# A nanobody against an N-acetylglucosaminyltransferase B-like protein

Our target is alpha-1,3-mannosyl-glycoprotein 4-beta-N-acetylglucosaminyltransferase B-like, from Amniota, possibly just one domain of it. The binder is a 126-residue nanobody.

Here is the target: MLHKPHVNPPAKVTTSLRIFQDYTLEKVYEGIDCFWAFSPVAGDYILFTFSQPLKAEGYLFRSGNMEHPGDKLYNTTVEVLPAVETELLKDAIGQGDKVNYQTTKDGYLKIGTFDNGIAEDIISPSVGKIQAIRLSIHSNSSVWALLSEIFIKTS

And here is the starting binder: DVQLVESGGGLVQAGGSLRLSCAASGFTFDTYDMYWGRQAPGKGREWVSGISWKGQSIAYASSVKGRFTISRDNAKNTLYLQMNNLKPEDTALYYCVKDKVARTGGNPDDDEYDYWGQGTQVTVSS

Predicted complex (target, then binder):
């Protein structure tokens, strides 16, 4: 019955954050427990690299939980690495709010940001297939970082 | 030189209380996450409780949650552990620990290892 509403696509998970005990990214990615890390500094990241390029329709990342509601991600962007096709998609400007994608030096597209501990949005079809999703942290935090939910929607 | 000097240990009956203090010097205390560790006789080191550099994030090992309270006073460069309702299994050498990474953004002076103090003995009689 109610037990497996969603399974995230297969991915290698990596981070620059210093993980607290064994609260690993794999656990939150699989819905088993939370991810929990010591205070982030600017330049820290969390990276989900998919086993194969895939078309993602949307995402939800929730930080903090009931026990530790203040351990949120702050000043953190959601970025995607398009598989091979990004330059062609950039030429299709005029299709929705993502026409002016900010591109990082290493080829990621900024598609969202955390607000009050949550990052949630639809991913424009114009992005095409993606190889990876990255959460990029742009400032030092006075709190630890706890991710409580990861939901990557594929068709 | 980094120094962490623990105090407040001693012999106490089960159900009793102790307050540990850790006086820190030789580094910028308020830029580091801090934690308490312990080592019981014949066992490995165990993480007990941690607190973020500004005191806003706090965590406890499940074995001490609800009984122990970590705090810090950044003006006095001091870390504390209030231990209530002590049990014989809490008997250990308790260490103040400085995290190896400064939380002031991209600090290149990160140490290779966490720094552990000398410890203070806590003995809980049944």
């Amino acid at each position: 019955m109610l037990h497996k509403p969603h399974v995230n696509p297969p991915a290698k998970v990596t981070t620059s954050l210093r993980i607290f005990q064994d609260y690993t990214l794999e656990k939150v990615y699989e819905g088993i427990d939370c991810f929990w890390a010591f205070s982030p500094v600017a330049g820290d990241y969390i990276l989900f690299t998919f086993s194969q390029p895939l078309k993602a329709e949307g995402y939800l990342f929730r930080s903090g939980n009931m026990e530790h509601p203040g351990d949120k991600l702050y000043n953190t962007t959601v970025e995607v690495l398009p598989a091979v096709e990004t330059e062609l998609l950039k030429d299709a400007i005029g299709q929705g709010d993502k026409v002016n994608y900010q591109t990082t030096k290493d080829g990621y597209l900024k598609i969202g940001t955390f607000d009050n501990g949550i990052a949630e949005d639809i991913i424009s079809p114009s992005v095409g297939k993606i190889q990876a999703i990255r959460l990029s942290i742009h400032s030092n935090s006075s709190v630890w970082a706890l991710l409580s939910e990861i939901f990557i929607k594929t068709s | 030189d980094v120094q962490l000097v623990e105090s407040g240990g001693g012999l106490v009956q089960a159900g009793g209380s102790l307050r540990l203090s850790c006086a820190a010097s030789g580094f910028t205390f308020d830029t580091y996450d801090m934690y308490w560790g312990r080592q019981a006789p014949g066992k490995g080191r165990e993480w007990v409780s941690g607190i973020s550099w500004k005191g806003q994030s706090i965590a406890y090992a499940s074995s001490v949650k609800g009984r122990f309270t970590i705090s810090r006073d950044n003006a006095k460069n001091t870390l504390y552990l209030q231990m209530n309702n002590l049990k014989p299994e809490d008997t250990a050498l308790y260490y103040c620990v400085k995290d190896k990474v400064a939380r002031t953004g991209g600090n290149p002076d990160d140490d290779e290892y966490d720094y552990w103090g000398q410890g203070t003995q806590v003995t809980v009689s049944s």

The target's site consists mostly of loops, which carry Arg18, Phe20 and Gln21; Phe38, Ser39 and Val41; Glu67, His68 and Asp71; and Ser141, Ser142, Val143 and Trp144. A strand contributes Trp36. Numbering is sequential along each chain, rather than by an antibody scheme.

Nothing here is measured: all structures and outcomes are predictions. Each trial mutates the best binder so far, which we call the parent.

## Around the target's Trp144 loop

We begin with Trp53Thr in CDR2. The tryptophan rests against the target's Ser141 and Ser142 and hydrogen-bonds to the Ser141 backbone. The mutant is inferior by the score, so the parent stays. It cannot be placed reliably on the target; perhaps threonine is too small to cover this surface.

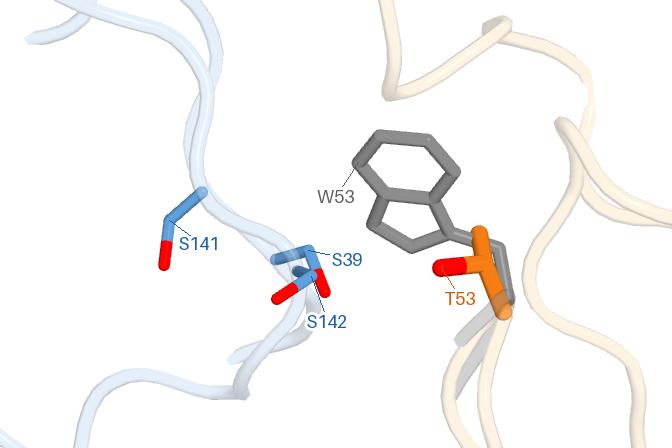
Trp53Thr near Ser39, Ser141 and Ser142, with the old side chain gray, the new one orange and target residues blue. Only one of the repeated predictions is pictured each time, with dashes for its possible hydrogen bonds; the text follows the consensus of the predictions, so the two can differ.

Trial 2 combines Ser57Thr with Thr104Tyr. Ser57 hydrogen-bonds to the target's Asp71 and Trp144 backbone and lies against Val143 and Trp144, while Thr104 only grazes Asn140. The pair is expected to reduce affinity greatly, and we drop it. No dependable pose emerges. Threonine may disturb the serine's fit, but the tyrosine could also be responsible.

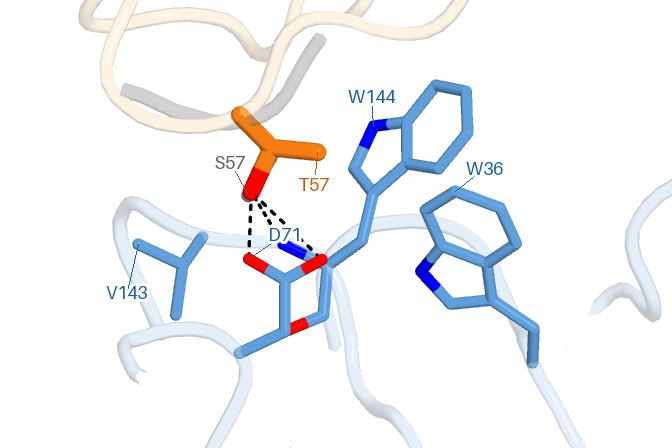
Ser57Thr among the target's Trp36, Asp71, Val143 and Trp144.

Next comes Asp33Tyr in CDR1, where the aspartate hydrogen-bonds to the target's Trp144. By the score this is far inferior, and the parent stands. The binding geometry becomes uncertain, plausibly because a bulky ring cannot stand in for a short hydrogen-bond acceptor.

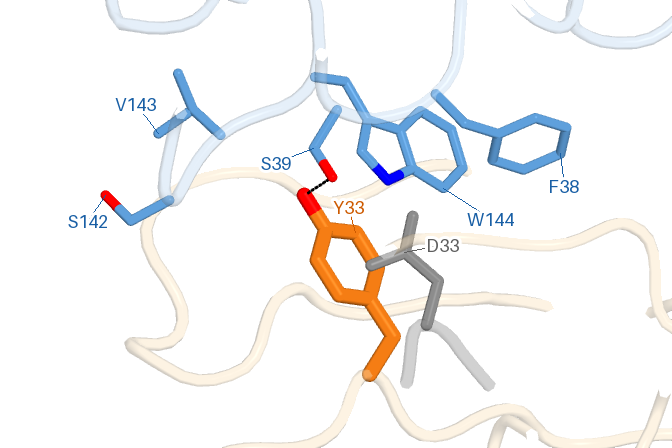
Asp33Tyr with the target's Phe38, Ser39, Ser142, Val143 and Trp144.

Trial 4 brings Tyr35Phe, Gln56Glu and Arg103Asn. Tyr35 has no consistent target contact, Gln56 hydrogen-bonds to Ser142 and touches Val143, and Arg103 lies on Ser39, bonding to its backbone. Together they are expected to enhance affinity, and all three enter the parent.

Phe35 now meets the target's Phe38, Glu56 keeps the Ser142 bond, and Asn103 just brushes Val41. The new aromatic contact may outweigh several losses, including the salt bridge from the binder's Asp114 to Arg18, but we cannot credit any single mutation.

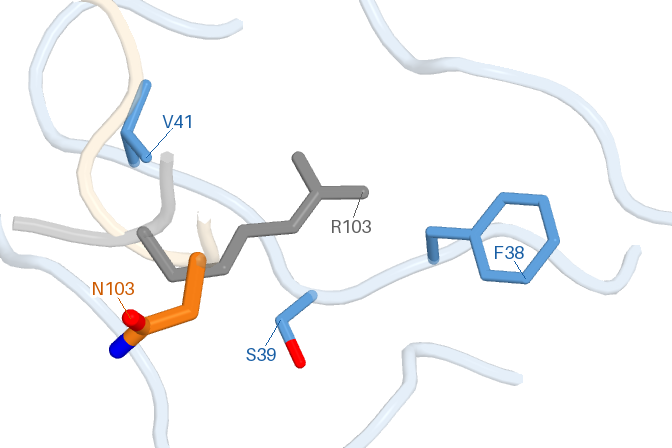
Arg103Asn beside the target's Phe38, Ser39 and Val41.

Trial 5 is Trp53Tyr, at a tryptophan that in this parent leans on the target's Ser142. Tyrosine is superior by the score, and we keep it. It preserves that contact, and the binder's Val101 now reaches Arg18. Given the threonine result, a ring seems useful here, and a smaller ring may fit more easily.

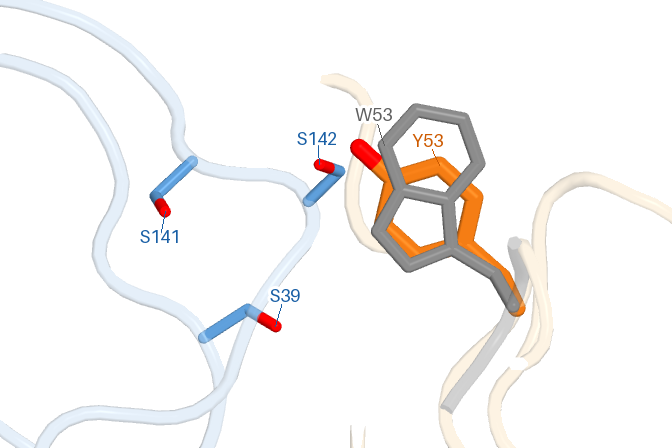
Trp53Tyr near the target's Ser39, Ser141 and Ser142.

Now take Glu56Asn, Ser57Arg and Val101Ser. Glu56 contacts the target's Ser142 and Val143, Ser57 bonds to Asp71 and the Trp144 backbone, and Val101 touches Arg18. We expect a large reduction in affinity, and keep none of them. The complex cannot be modelled with confidence. Arginine might pair with Asp71 in principle, but may be too long for this spot; the other mutations remain suspects too.

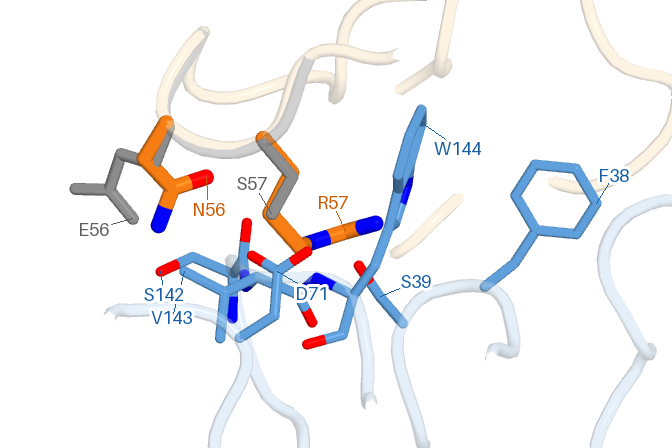
Ser57Arg and Glu56Asn, overlaid on the parent's pose, with the target's Phe38, Ser39, Asp71, Ser142, Val143 and Trp144.

In trial 7, Lys54Ser replaces a lysine lying against the target's Ser142. This mutation is expected to enhance affinity and joins the parent. Serine gains a hydrogen bond to the Ser142 backbone, suggesting that a short hydroxyl side chain suits this loop better than a long, flexible, charged one.

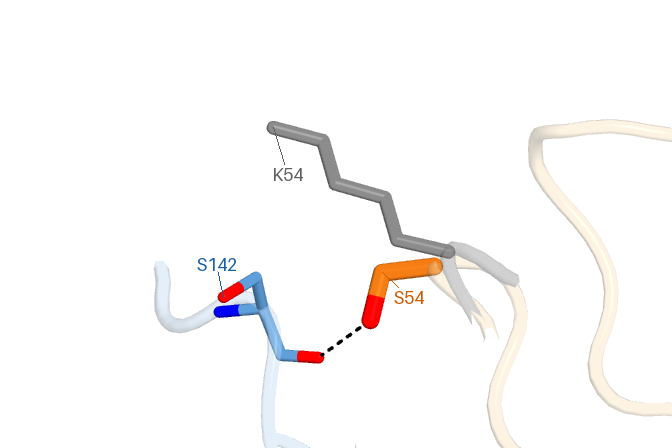
Lys54Ser beside the target's Ser142.

## CDR3 at Arg18, and the CDR2 contacts

Trial 8 pairs Tyr53Phe with Lys100Arg. Tyr53 touches the target's Ser142 and bonds to the Ser141 backbone, while Lys100 sits near the similarly charged Arg18. The pair is superior by the score and is carried forward. Phe53 keeps the Ser142 contact without the hydrogen bond, and Arg100 still faces a positive charge. These contacts do not explain the gain, though the hydroxyl appears dispensable.

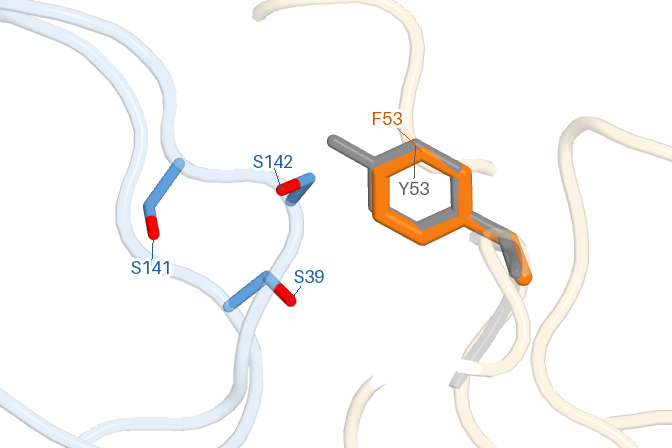
Tyr53Phe near the target's Ser39, Ser141 and Ser142.

What about Arg100Thr with Val101Asp? Both old residues neighbor the target's Arg18, the arginine bringing a like charge and the valine touching it directly. The result is far inferior by the score, and the parent stays. Yet Asp101 forms a salt bridge with Arg18, which Thr100 hardly reaches. The contacts leave this loss unexplained: better charge matching does not guarantee a better design.

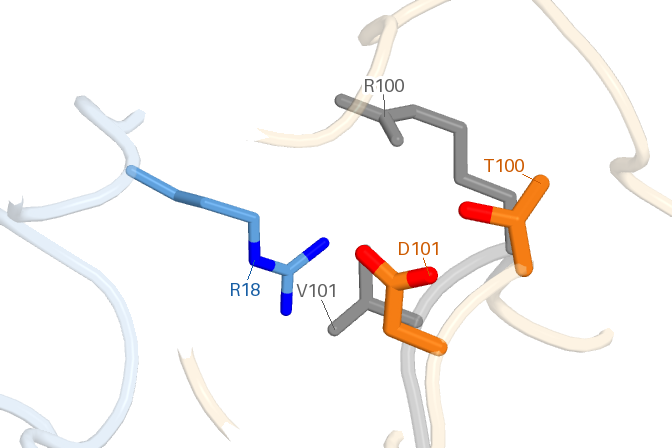
Val101Asp and Arg100Thr beside the target's Arg18.

Trial 10 makes Ser52Val and Ile58Lys. Ser52 rests on the target's Trp144, and Ile58 bonds through its backbone to His68. An enhancement of affinity is expected, so we adopt both. Val52 touches Val143 as well as Trp144, and Lys58 retains the backbone bond, although the framework's Trp47 loses Gln21. Added nonpolar contact is a plausible reason, but the two mutations are not separated.

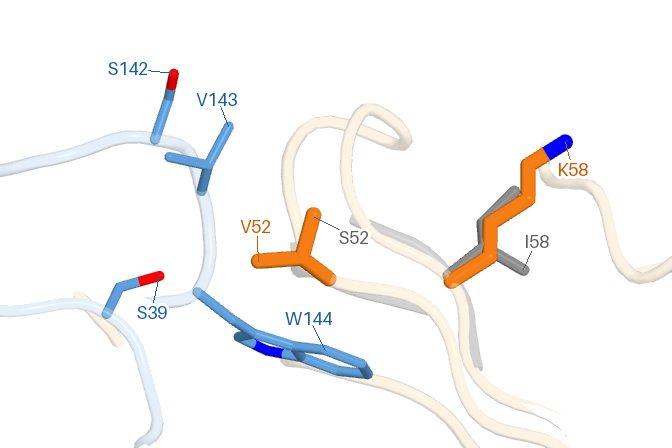
Ser52Val and Ile58Lys, with the target's Ser39, Ser142, Val143 and Trp144.

## CDR1 beside Phe38 and Trp144

Trial 11 combines Asp33Glu, Phe35Leu and Val101Leu. Asp33 touches and hydrogen-bonds to the target's Trp144, Phe35 meets Phe38, and Val101 meets Arg18. This set is expected to reduce affinity sharply and is discarded. Glu33 keeps the Trp144 bond and adds contacts with Ser39 and Phe38, and Leu101 still touches Arg18, but Leu35 has no lasting contact. Losing the ring or lengthening the acid could account for the drop.

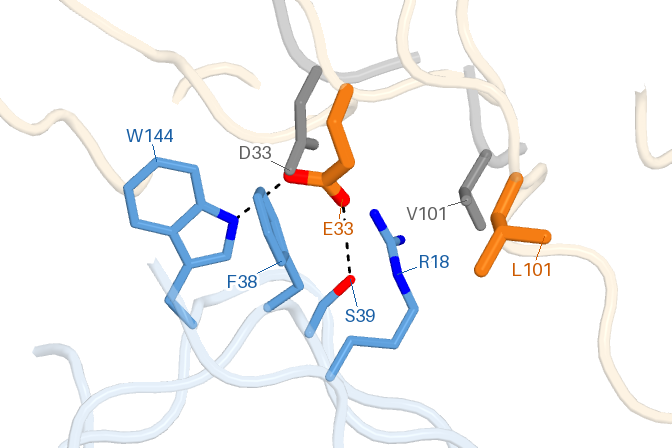
Asp33Glu and Val101Leu with the target's Arg18, Phe38, Ser39 and Trp144.

Asp33Val then changes only the aspartate bonded to the target's Trp144. The score rates it inferior, so aspartate remains. Valine touches Phe38 and Trp144 but cannot make the side-chain hydrogen bond, and the binder's Val52 loses Val143. Nonpolar contact apparently does not replace that polar interaction.

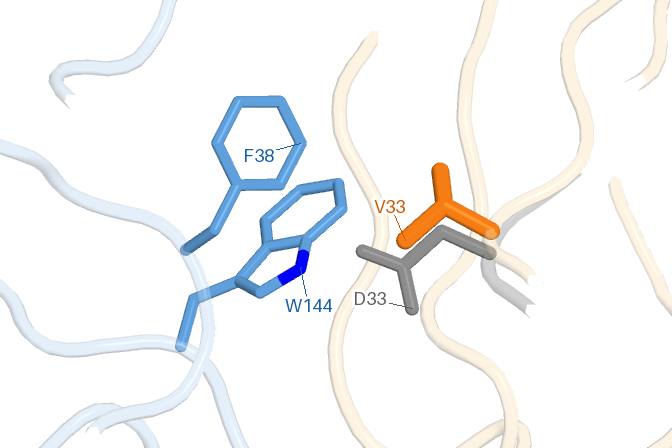
Asp33Val beside the target's Phe38 and Trp144.

## CDR2 and CDR3 side chains

Trial 13 makes Val52Ser, Ser54Leu and Asn103Arg. Val52 covers the target's Val143 and Trp144, Ser54 bonds to the Ser142 backbone, and Asn103 skims Ser39. The combination is inferior by the score, leaving the parent unchanged. Ser52 loses Val143, Leu54 touches Ser142 without the bond, and Arg103 brings positive charge near Arg18. Any of these could contribute.

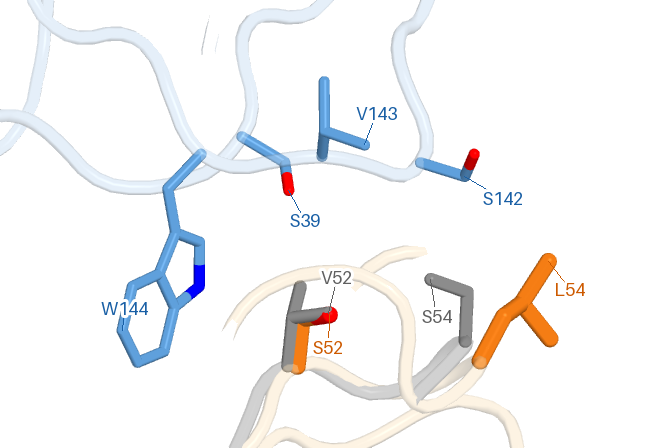
Val52Ser and Ser54Leu with the target's Ser39, Ser142, Val143 and Trp144.

Ser57Gly removes the side chain from the residue bonded to the target's Asp71 and Trp144 backbone. Affinity is expected to be greatly reduced, and serine stays. No trustworthy pose is found. This single mutation shows that the position matters, probably through its hydroxyl and close fit, though glycine may also loosen the loop.

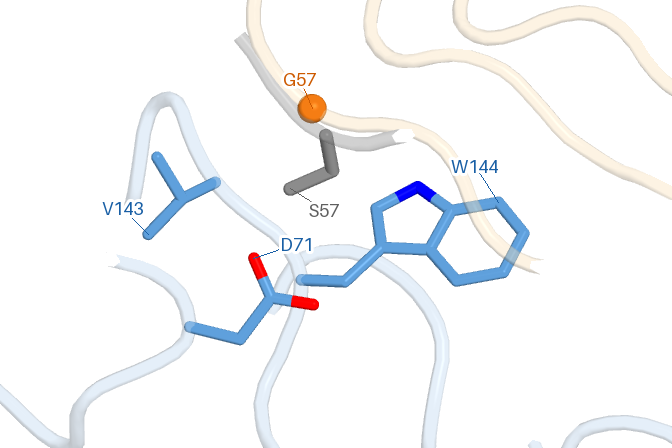
Ser57Gly among the target's Asp71, Val143 and Trp144.

Trial 15 joins Val52Ser to Val101Pro, replacing valines that touch the target's Val143 and Trp144, and Arg18, respectively. The pair proves far inferior by the score and is set aside. Ser52 keeps only Trp144, and Ser54 no longer rests against Ser142. Pro101 loses steady contact, while Arg100 moves against Arg18. Proline may reshape CDR3, on top of the thinner CDR2 contact.

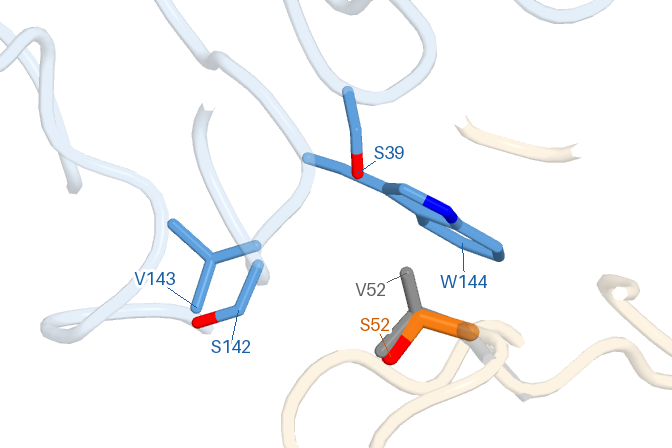
Val52Ser with the target's Ser39, Ser142, Val143 and Trp144.

Next are Ser54Thr and Lys58Arg. Ser54 bonds to the target's Ser142 backbone, and Lys58 uses its own backbone to bond to His68. Expected affinity is about unchanged, and we retain the parent. Both bonds survive, presumably because threonine still offers a hydroxyl and the bond at 58 needs no particular side chain.

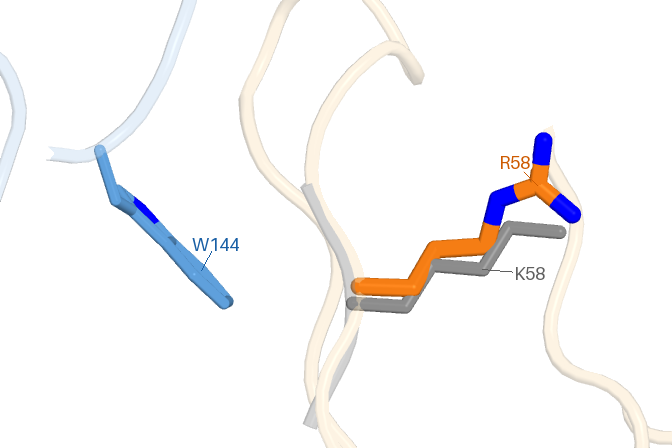
Lys58Arg with the target's Trp144.

Ile51Phe alters a CDR2 residue that scarcely contacts the target's Trp144. By the score it is far inferior, so isoleucine stays. The binder has no reliable placement. So faint a contact cannot readily explain this; the larger ring may disrupt the nanobody's own packing beneath CDR2.

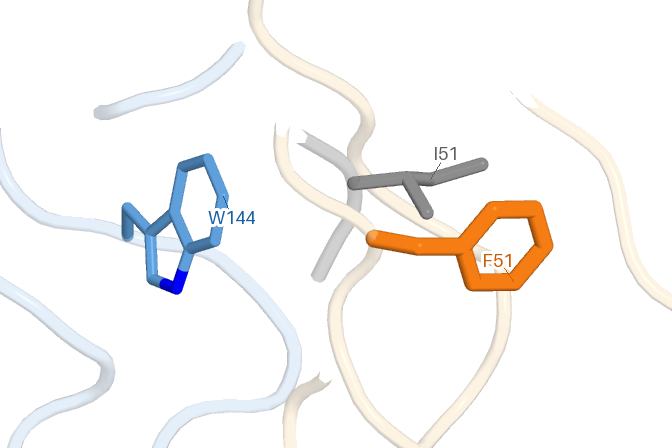
Ile51Phe near the target's Trp144.

Trial 18 is Val101Tyr, at the valine touching the target's Arg18. The two are comparable by the score, and the parent is retained. Tyrosine also lies against Arg18, and the binder's Arg100 is no longer close to that charge. This position seems to have room for a ring without profiting from it.

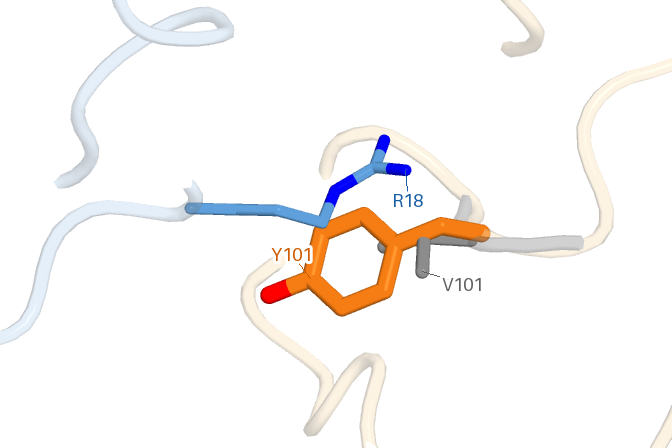
Val101Tyr beside the target's Arg18.

## What the target wants

The best design overall comes from trial 10: DVQLVESGGGLVQAGGSLRLSCAASGFTFDTYDMFWGRQAPGKGREWVSGIVFSGESKAYASSVKGRFTISRDNAKNTLYLQMNNLKPEDTALYYCVKDRVANTGGNPDDDEYDYWGQGTQVTVSS

It carries Tyr35Phe, Ser52Val, Trp53Phe, Lys54Ser, Gln56Glu, Ile58Lys, Lys100Arg and Arg103Asn. It is far superior to the start by the score, with a confidently predicted interface.

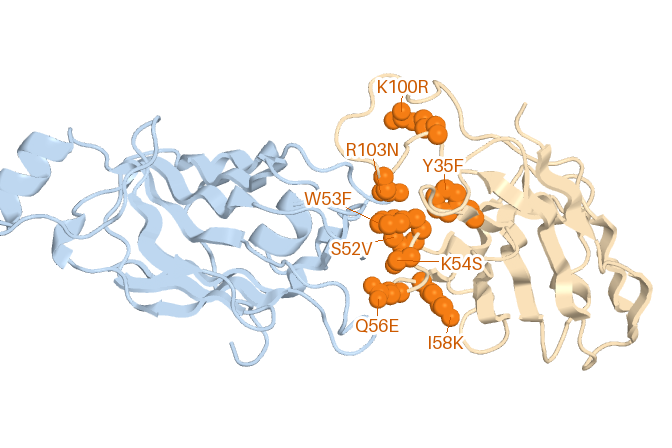
The final complex, with the target pale blue, the binder pale orange and side chains that differ from the start as orange spheres.

The predictions favor a close fit around the target's Ser142, Val143 and Trp144. Single mutations support the binder's Asp33 bonding to Trp144, Ser57 bridging Asp71 and the Trp144 backbone, an aromatic ring at 53, and a small hydroxyl side chain at 54. Phe35 against Phe38, Val52 against Val143 and Trp144, and Glu56 bonding to Ser142 are favored only as parts of combinations.

Untested but retained are the binder's Trp47 on Phe20, Ala59 on Phe20, Trp36 and Trp144, and salt bridges from Lys65 to Glu67 and Asp99 to Arg18. Position 101 accepts valine or tyrosine, and 58 a lysine or arginine.

The predictions argue against bulky rings at 33 or 51, replacing Ser57, shrinking 53 to threonine, and assuming that another salt bridge to Arg18 will help.